Substitutions in a minibinder against a Halomonas aldehyde-activating protein

The surface that the binder covers on the aldehyde-activating protein from Halomonas centres on an exposed strand of mostly small residues, flanked by aromatic side chains and charged loops. The binder is a 76-residue miniprotein. All structures and outcomes here are computed predictions, not assay measurements.

Target sequence, possibly a single domain of the protein: MSNGPYMRGECQCGAVALLVTGSALAGDEKSGLIWWRQQDLQLAQGELLERDLGDRTIASCAECGQQVWMIFPGRDDIETPLALWPFD

Starting binder sequence: QTLRDRVRRYLRYNFPGVELIRIVERGNIYRLYFLFDGDRYMAMMPEEEAESEEVVEDRLDEFQRFIEARRRREAQ

A model of the two together, with the target as the first chain:
């Protein structure tokens, strides 16, 4: 059984929070991005505005506008900014 | 054999070109930092999972496949 979330991430204003319960697939410091399995990430708090661009969907915090994830059709990963997460 | 030694050995044989440069432990999670073709990447691994050689190898496989796929898409 899953033992609950490993990490909580928040947008800059704190209105949106995400929880992850698994290890990240990868992070890239140059682009400032980190990827998770979609099944391991959930919206825990706040409201999102989603924009479907056809080849991707972008979700942003409804309050501050910070992008919190991007999803590409046909992939099972989800891209988030590294800055959401409490890494040093 | 340390986690560092196990990871380096696995990469040398299975993913040449990816170099482990640092391991940071915070909150019972290891963060592993890698260098690949001049770029820095990171993978996460819970401390408890890092005790299993098979789990570590599976995580490294996932990490490498994801990075290689991303780089191929970026090169198109």
């Amino acid at each position: 059984m899953s033992n609950g979330p490993y990490m909580r991430g928040e947008c800059q204003c704190g209105a949106v929070a995400l929880l992850v319960t698994g290890s990240a697939l990868a992070g890239d410091e140059k682009s400032g991005l980190i990827w998770w399995r979609q099944q391991d990430l959930q919206l825990a708090q706040g409201e999102l505005l989603e924009r479907d661009l056809g080849d991707r969907t972008i979700a942003s915090c409804a309050e501050c506008g910070q992008q919190v994830w991007m999803i590409f059709p046909g992939r099972d990963d989800i891209e988030t900014p590294l800055a959401l997460w409490p890494f040093d | 054999q340390t986690l560092r030694d196990r990871v380096r050995r696995y990469l040398r044989y299975n993913f040449p070109g990816v170099e482990l440069i640092r391991i940071v432990e915070r909150g019972n999670i290891y963060r592993l930092y890698f260098l690949f073709d001049g770029d820095r990447y990171m993978a996460m691994m819970p401390e408890e999972e890092a005790e299993s050689e098979e789990v570590v190898e599976d995580r490294l496989d996932e990490f490498q496949r994801f990075i290689e796929a991303r780089r191929r898409r970026e090169a198109q």

The binder's third strand lies alongside the target's exposed strand, with backbone hydrogen bonds from binder Met42 to target Gly27 and from binder Arg40 to target Glu29. The binder's third helix covers target Leu25, Ala26 and Trp35. Each mutant is made from, and compared with, the working design, meaning the best so far. All substitutions are in the binder, and target residues are marked as such.

Mutant 1. Is R26M+D39L likely to gain or lose affinity for the target?

Result: It is likely to lose a great deal. Arg26, on the first strand, forms a salt bridge with target Asp88, and Asp39, on the third, forms one with target Lys30. Neither hydrophobic replacement can pair with a charge, which may explain the loss, though the mutant cannot be placed reliably on the target. The starting binder remains the working design.

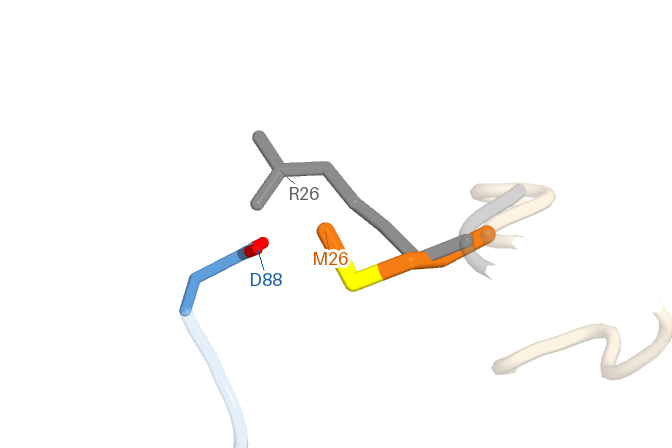
R26M near target Asp88, with the old side chain in gray, the new one in orange and target residues in blue. In every panel, a dashed line is a polar contact in that particular model; the text counts only contacts that most of the models share.

Mutant 2. Relative to the working design, would D39Q+Y41K be expected to raise or lower binding?

Result: Neither; binding would likely stay about the same. Gln39 gives up the salt bridge with target Lys30. Lys41 lies against target Asp28, as the tyrosine does, and adds a salt bridge to it, while Arg70 loses its own bridge to that aspartate. The gains and losses may roughly cancel, and the substitutions are not kept.

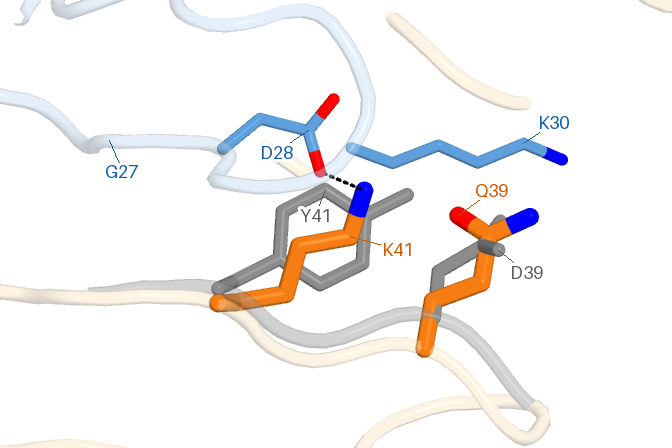
Y41K and D39Q with target Gly27, Asp28 and Lys30.

Mutant 3. Does M42Y+E62L+F63M reduce predicted binding?

Result: Yes, sharply, so it is set aside. In the working design, Met42 pairs with the target strand and touches target Phe87. On the third helix, Glu62 bridges to target Arg37 and Phe63 rests on target Ala26. The mutant has no dependable bound structure, and the loss cannot be assigned among the three changes.

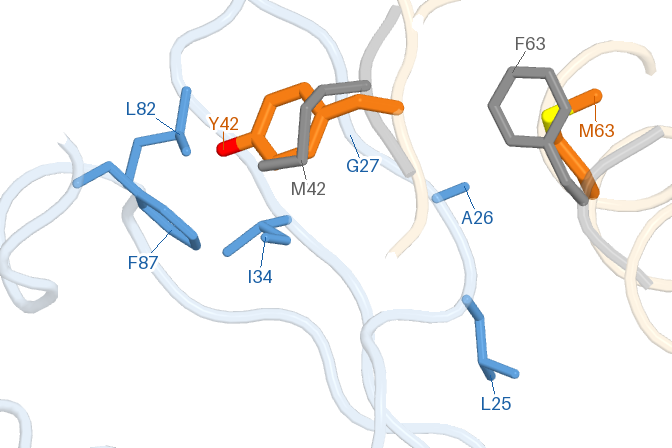
M42Y and F63M with target Leu25, Ala26, Gly27, Ile34, Leu82 and Phe87.

Mutant 4. Is Y33G+R40Q+F63Y likely to gain or lose affinity?

Result: It is likely to lose affinity, and is dropped. Tyr33, on the second strand, lies against target Glu29, whose backbone bonds to Arg40. Glycine removes that ring and tends to destabilize strands, while Tyr63 brings a hydroxyl toward the nonpolar target Ala26. Either could hurt, but the mutant's position on the target is too uncertain to tell.

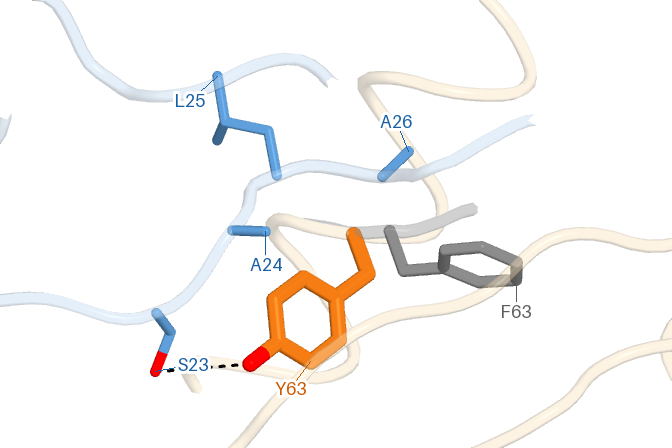
F63Y with target Ser23, Ala24, Leu25 and Ala26.

Mutant 5. Would D39E+R40I+R73Q be expected to raise or lower binding?

Result: Neither; the prediction hardly moves. Glu39 preserves the salt bridge with target Lys30. Gln73, on the third helix, replaces an unfavorable closeness of like charges with a hydrogen bond to target Arg75. Ile40, however, only brushes target Glu29, without the earlier backbone bond, perhaps offsetting that relief. The working design stays.

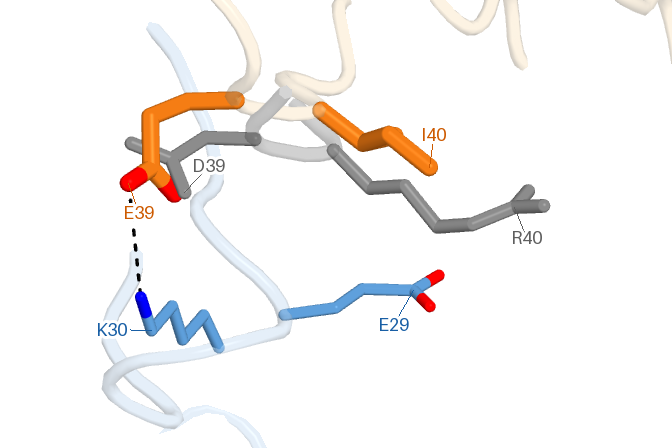
R40I and D39E with target Glu29 and Lys30.

Mutant 6. Does E49W+F63L reduce predicted binding?

Result: Yes, by a wide margin. Glu49, on the second helix, only grazes target Ser23, and tryptophan puts a bulky ring at that polar edge. Leu63 removes the aromatic ring over target Ala26. No trustworthy complex emerges, so neither change can be singled out, and neither is kept.

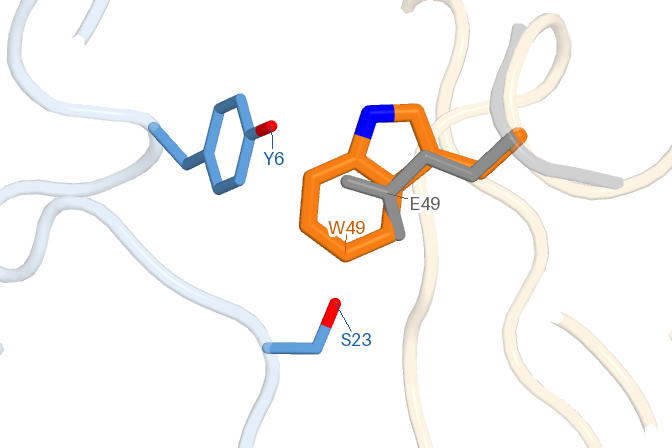
E49W, with the mutant laid onto the earlier design's pose, beside target Tyr6 and Ser23.

Mutant 7. Is R26I+R40W likely to gain or lose affinity?

Result: It is likely to lose heavily, and is discarded. Ile26 cannot make the salt bridge with target Asp88, and Trp40 places a large ring where the backbone bonds to target Glu29. The binding arrangement is unresolved, but this second loss with Arg26 replaced suggests that its charge matters.

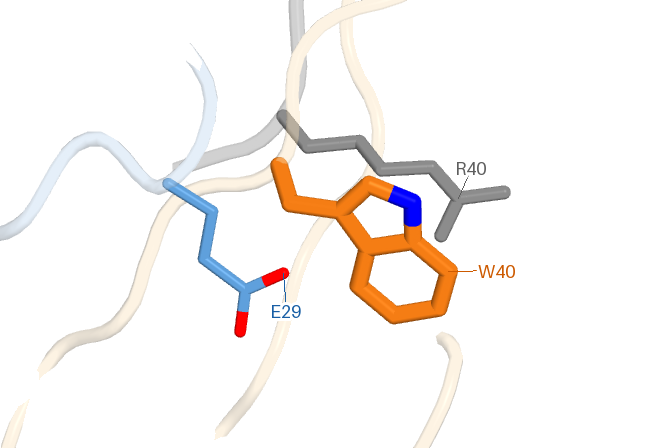
R40W beside target Glu29.

Mutant 8. Would D39Q+E62D be expected to raise or lower binding?

Result: Neither; binding would likely be little changed. The shorter Asp62 still reaches target Arg37. Gln39 again abandons the bridge with target Lys30, and the contacts of Arg40 and Tyr41 with target Glu29 and Asp28 loosen. With mutant 2, this suggests that the bridge from position 39 is dispensable. The working design is unchanged.

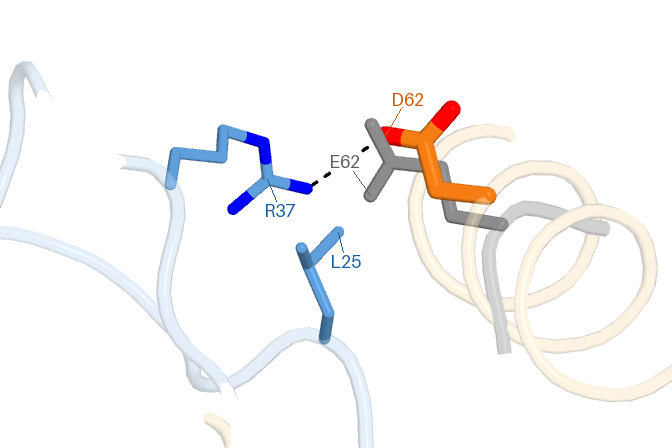
E62D with target Leu25 and Arg37.

Mutant 9. Does A43M+E62L reduce predicted binding?

Result: No, it increases it greatly. Ala43, on the third strand, has no steady target contact, whereas methionine reaches lightly over target Ala24, Leu25 and Ala26. Leu62 trades the salt bridge with target Arg37 for slight contact with target Leu25. Met44 and Arg59 both gain hydrogen bonds to the backbone of target Ala24, though Arg31 loses its bridge to target Asp88.

A plausible reading is that nonpolar cover helps the two strands settle together, but the substitutions' separate shares are unknown. E62L also appears in mutant 3, so it is evidently tolerable in the right company. This becomes the working design.

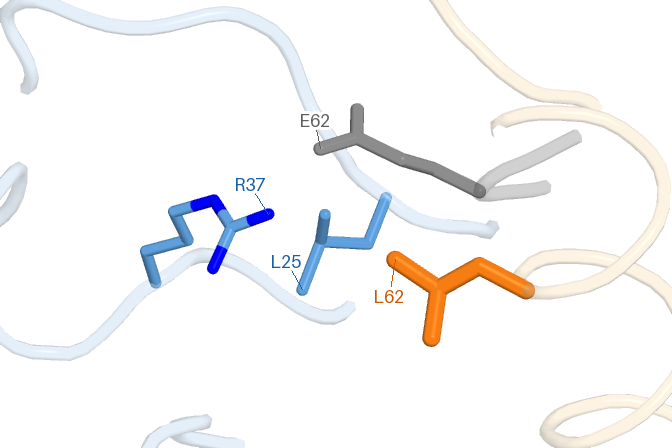
E62L with target Leu25 and Arg37.

Mutant 10. Is Y41F+M44S+F63Y likely to gain or lose affinity?

Result: It is likely to lose much of it. Met44, on the third strand, spans target Ser23, Ala24, Trp36 and Phe87, and serine is far shorter. Phe41 removes a hydroxyl from the ring beside target Asp28, and Tyr63 adds one near target Ala26. No convincing placement is found, and the mutant is dropped. Every mutant that replaces Phe63 has fared worse, although always with other changes present.

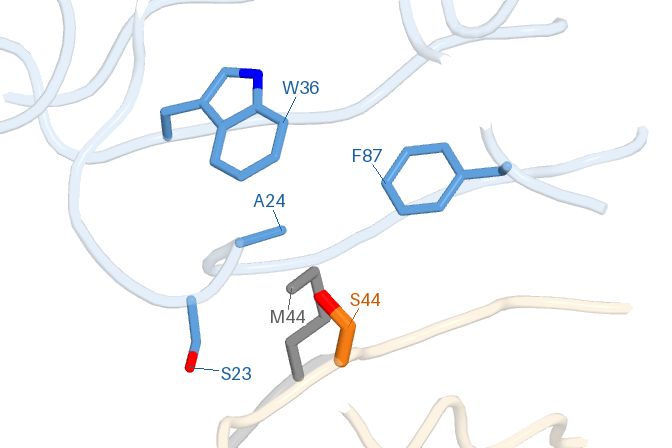
M44S with target Ser23, Ala24, Trp36 and Phe87.

Mutant 11. Would M42W+M45F be expected to raise or lower binding?

Result: Lower it, most likely, and by a lot. Trp42 keeps the methionine's contacts with target Gly27, Ile34 and Phe87 and also reaches target Ala24 and Leu82, while Met44 loses target Trp36. Phe45, like Met45, scarcely meets target Ser23. The large ring may crowd the site, but the contacts do not clearly explain so large a drop. Neither change is kept.

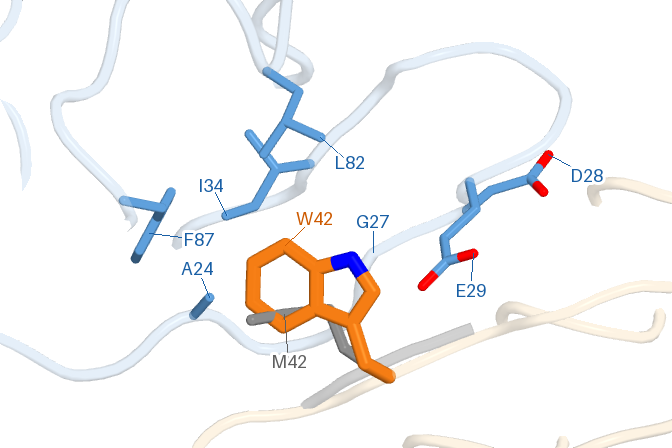
M42W with target Ala24, Gly27, Asp28, Glu29, Ile34, Leu82 and Phe87.

Mutant 12. Does I29L+M42F+P46T reduce predicted binding?

Result: No, it increases it. Phe42 keeps the backbone bond with target Gly27 and contact with target Ile34, exchanging target Phe87 for target Glu29 and Leu82. On the second strand, Leu29 settles against target Pro5 and Ser23, where isoleucine only skims the serine. Thr46 touches that serine less than proline does, and Glu49 gains a hydrogen bond to it and a salt bridge with target Arg37.

Phenylalanine may suit this largely nonpolar site because it lacks tyrosine's hydroxyl and tryptophan's bulk, though no mutant isolates it. All three substitutions join the working design.

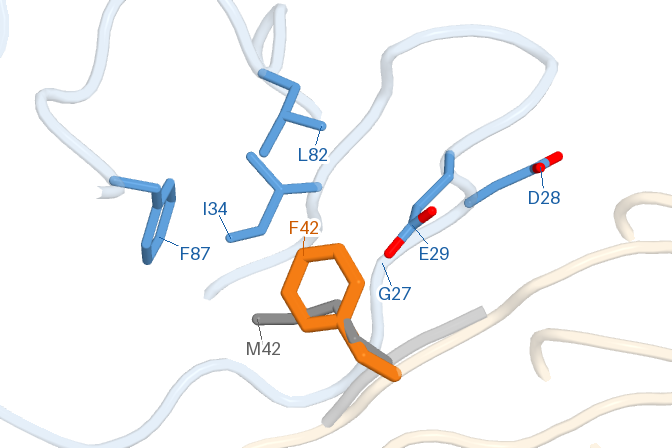
M42F with target Gly27, Asp28, Glu29, Ile34, Leu82 and Phe87.

Mutant 13. Is Y41N+M43I+M44V likely to gain or lose affinity?

Result: It is likely to lose substantially. Asn41 has little of the tyrosine's contact with target Asp28, while Ile43 touches the target strand as lightly as methionine does. Val44 retains the backbone bond to target Ala24 but no longer reaches target Trp36 or Phe87. Arg70 also loses a hydrogen bond to target Ser31. Shorter side chains along the strand may together leave the interface too thin. The working design stands.

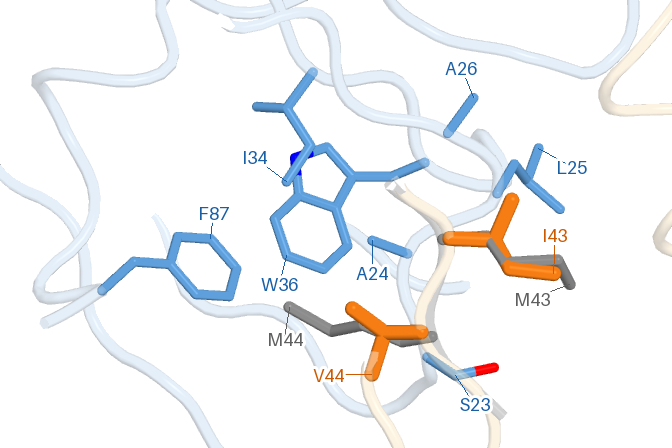
M44V and M43I with target Ser23, Ala24, Leu25, Ala26, Ile34, Trp36 and Phe87.

Mutant 14. Would T46V+E74Q be expected to raise or lower binding?

Result: Lower it, most likely. Val46 sits more firmly against target Pro5 than threonine does, and Gln74, on the third helix, removes a negative charge near target Asp28. Both look helpful, and although Leu29 loses contact with target Ser23, the contacts offer no clear explanation. The mutant is not kept.

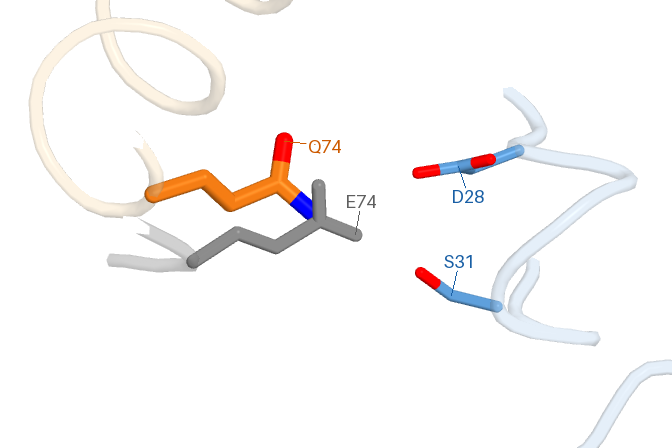
E74Q with target Asp28 and Ser31.

Mutant 15. Does M44Q+F66I reduce predicted binding?

Result: No, it increases it. Gln44 gives up target Trp36 and Phe87 but keeps the strand pairing and adds a side-chain hydrogen bond to the backbone of target Ala24. Ile66, on the third helix, covers the same target residues as phenylalanine: Leu25, Ala26, Trp35 and Asp77. Arg59 moves against target Leu25, and Arg70 loses its bridge to target Asp28.

Losing the aromatic contacts at position 44 therefore seems insufficient to explain mutants 10, 11 and 13. Glutamine may combine a reach and a polar tip that serine and valine cannot offer together, though Ile66 could also account for the gain. Both enter the working design.

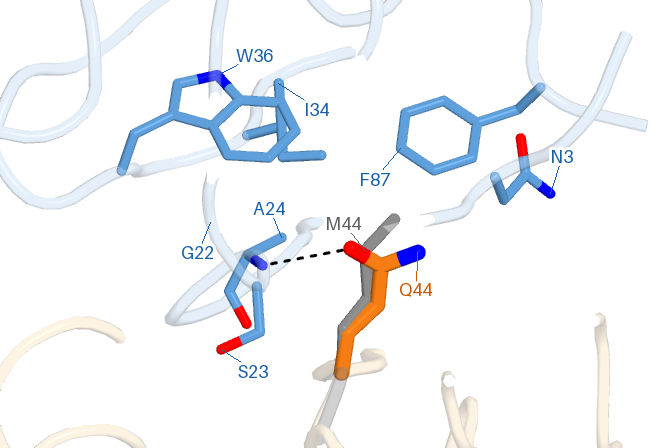
M44Q with target Asn3, Gly22, Ser23, Ala24, Ile34, Trp36 and Phe87.

Mutant 16. Is R26N+E49W likely to gain or lose affinity?

Result: It is likely to lose affinity. Asn26 has no lasting target contact in place of the bridge to target Asp88. Trp49 leans on target Ser23 but forfeits the glutamate's hydrogen bond to it and the bridge to target Arg37. Arg59 and Leu62 also come away from target Leu25. The lost charge pairs are a plausible cause, and the mutant is dropped.

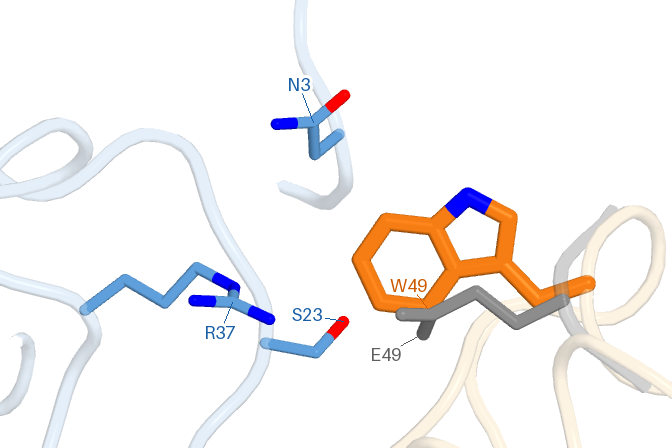
E49W with target Asn3, Ser23 and Arg37.

The best design overall is mutant 15, which carries I29L+M42F+A43M+M44Q+P46T+E62L+F66I. It is predicted to bind far better than the starting binder, and its interface is modelled with confidence.

Final binder sequence: QTLRDRVRRYLRYNFPGVELIRIVERGNLYRLYFLFDGDRYFMQMTEEEAESEEVVEDRLDLFQRIIEARRRREAQ

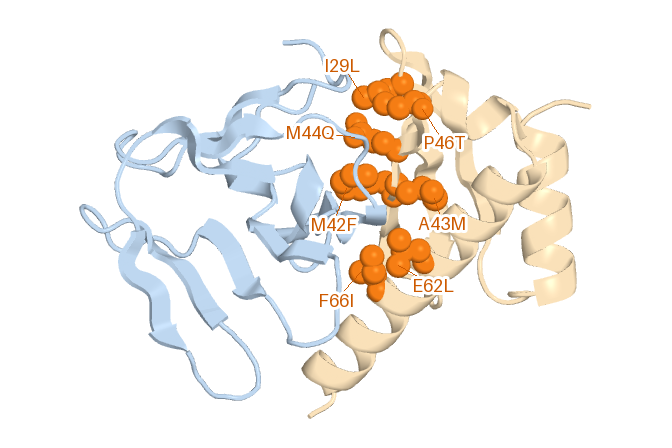
The whole final complex, with the target in pale blue, the binder in pale orange and side chains that differ from the start as orange spheres.

The predictions favor a binder whose strand pairs with the target backbone at Ala24, Gly27 and Glu29, through binder positions 44, 42 and 40. They favor phenylalanine at 42, against target Ile34 and Leu82, and a long side chain at 44, such as a glutamine that can bond to the target backbone. Nonpolar cover over target Leu25, Ala26 and Trp35 comes from binder Met43, Leu62, Phe63, Ile66 and Ile67. Around the rim, they favor arginine at 26 for target Asp88, glutamate at 49 for target Ser23 and Arg37, and tyrosine or lysine at 41 for target Asp28. Position 39 appears to tolerate several polar side chains.

The predictions disfavor replacing Arg26 or Phe63, placing tryptophan at 40, 42 or 49 or tyrosine at 42, and shortening 44 to serine or valine. Since every mutant combines substitutions, these preferences are inferences from the overall pattern.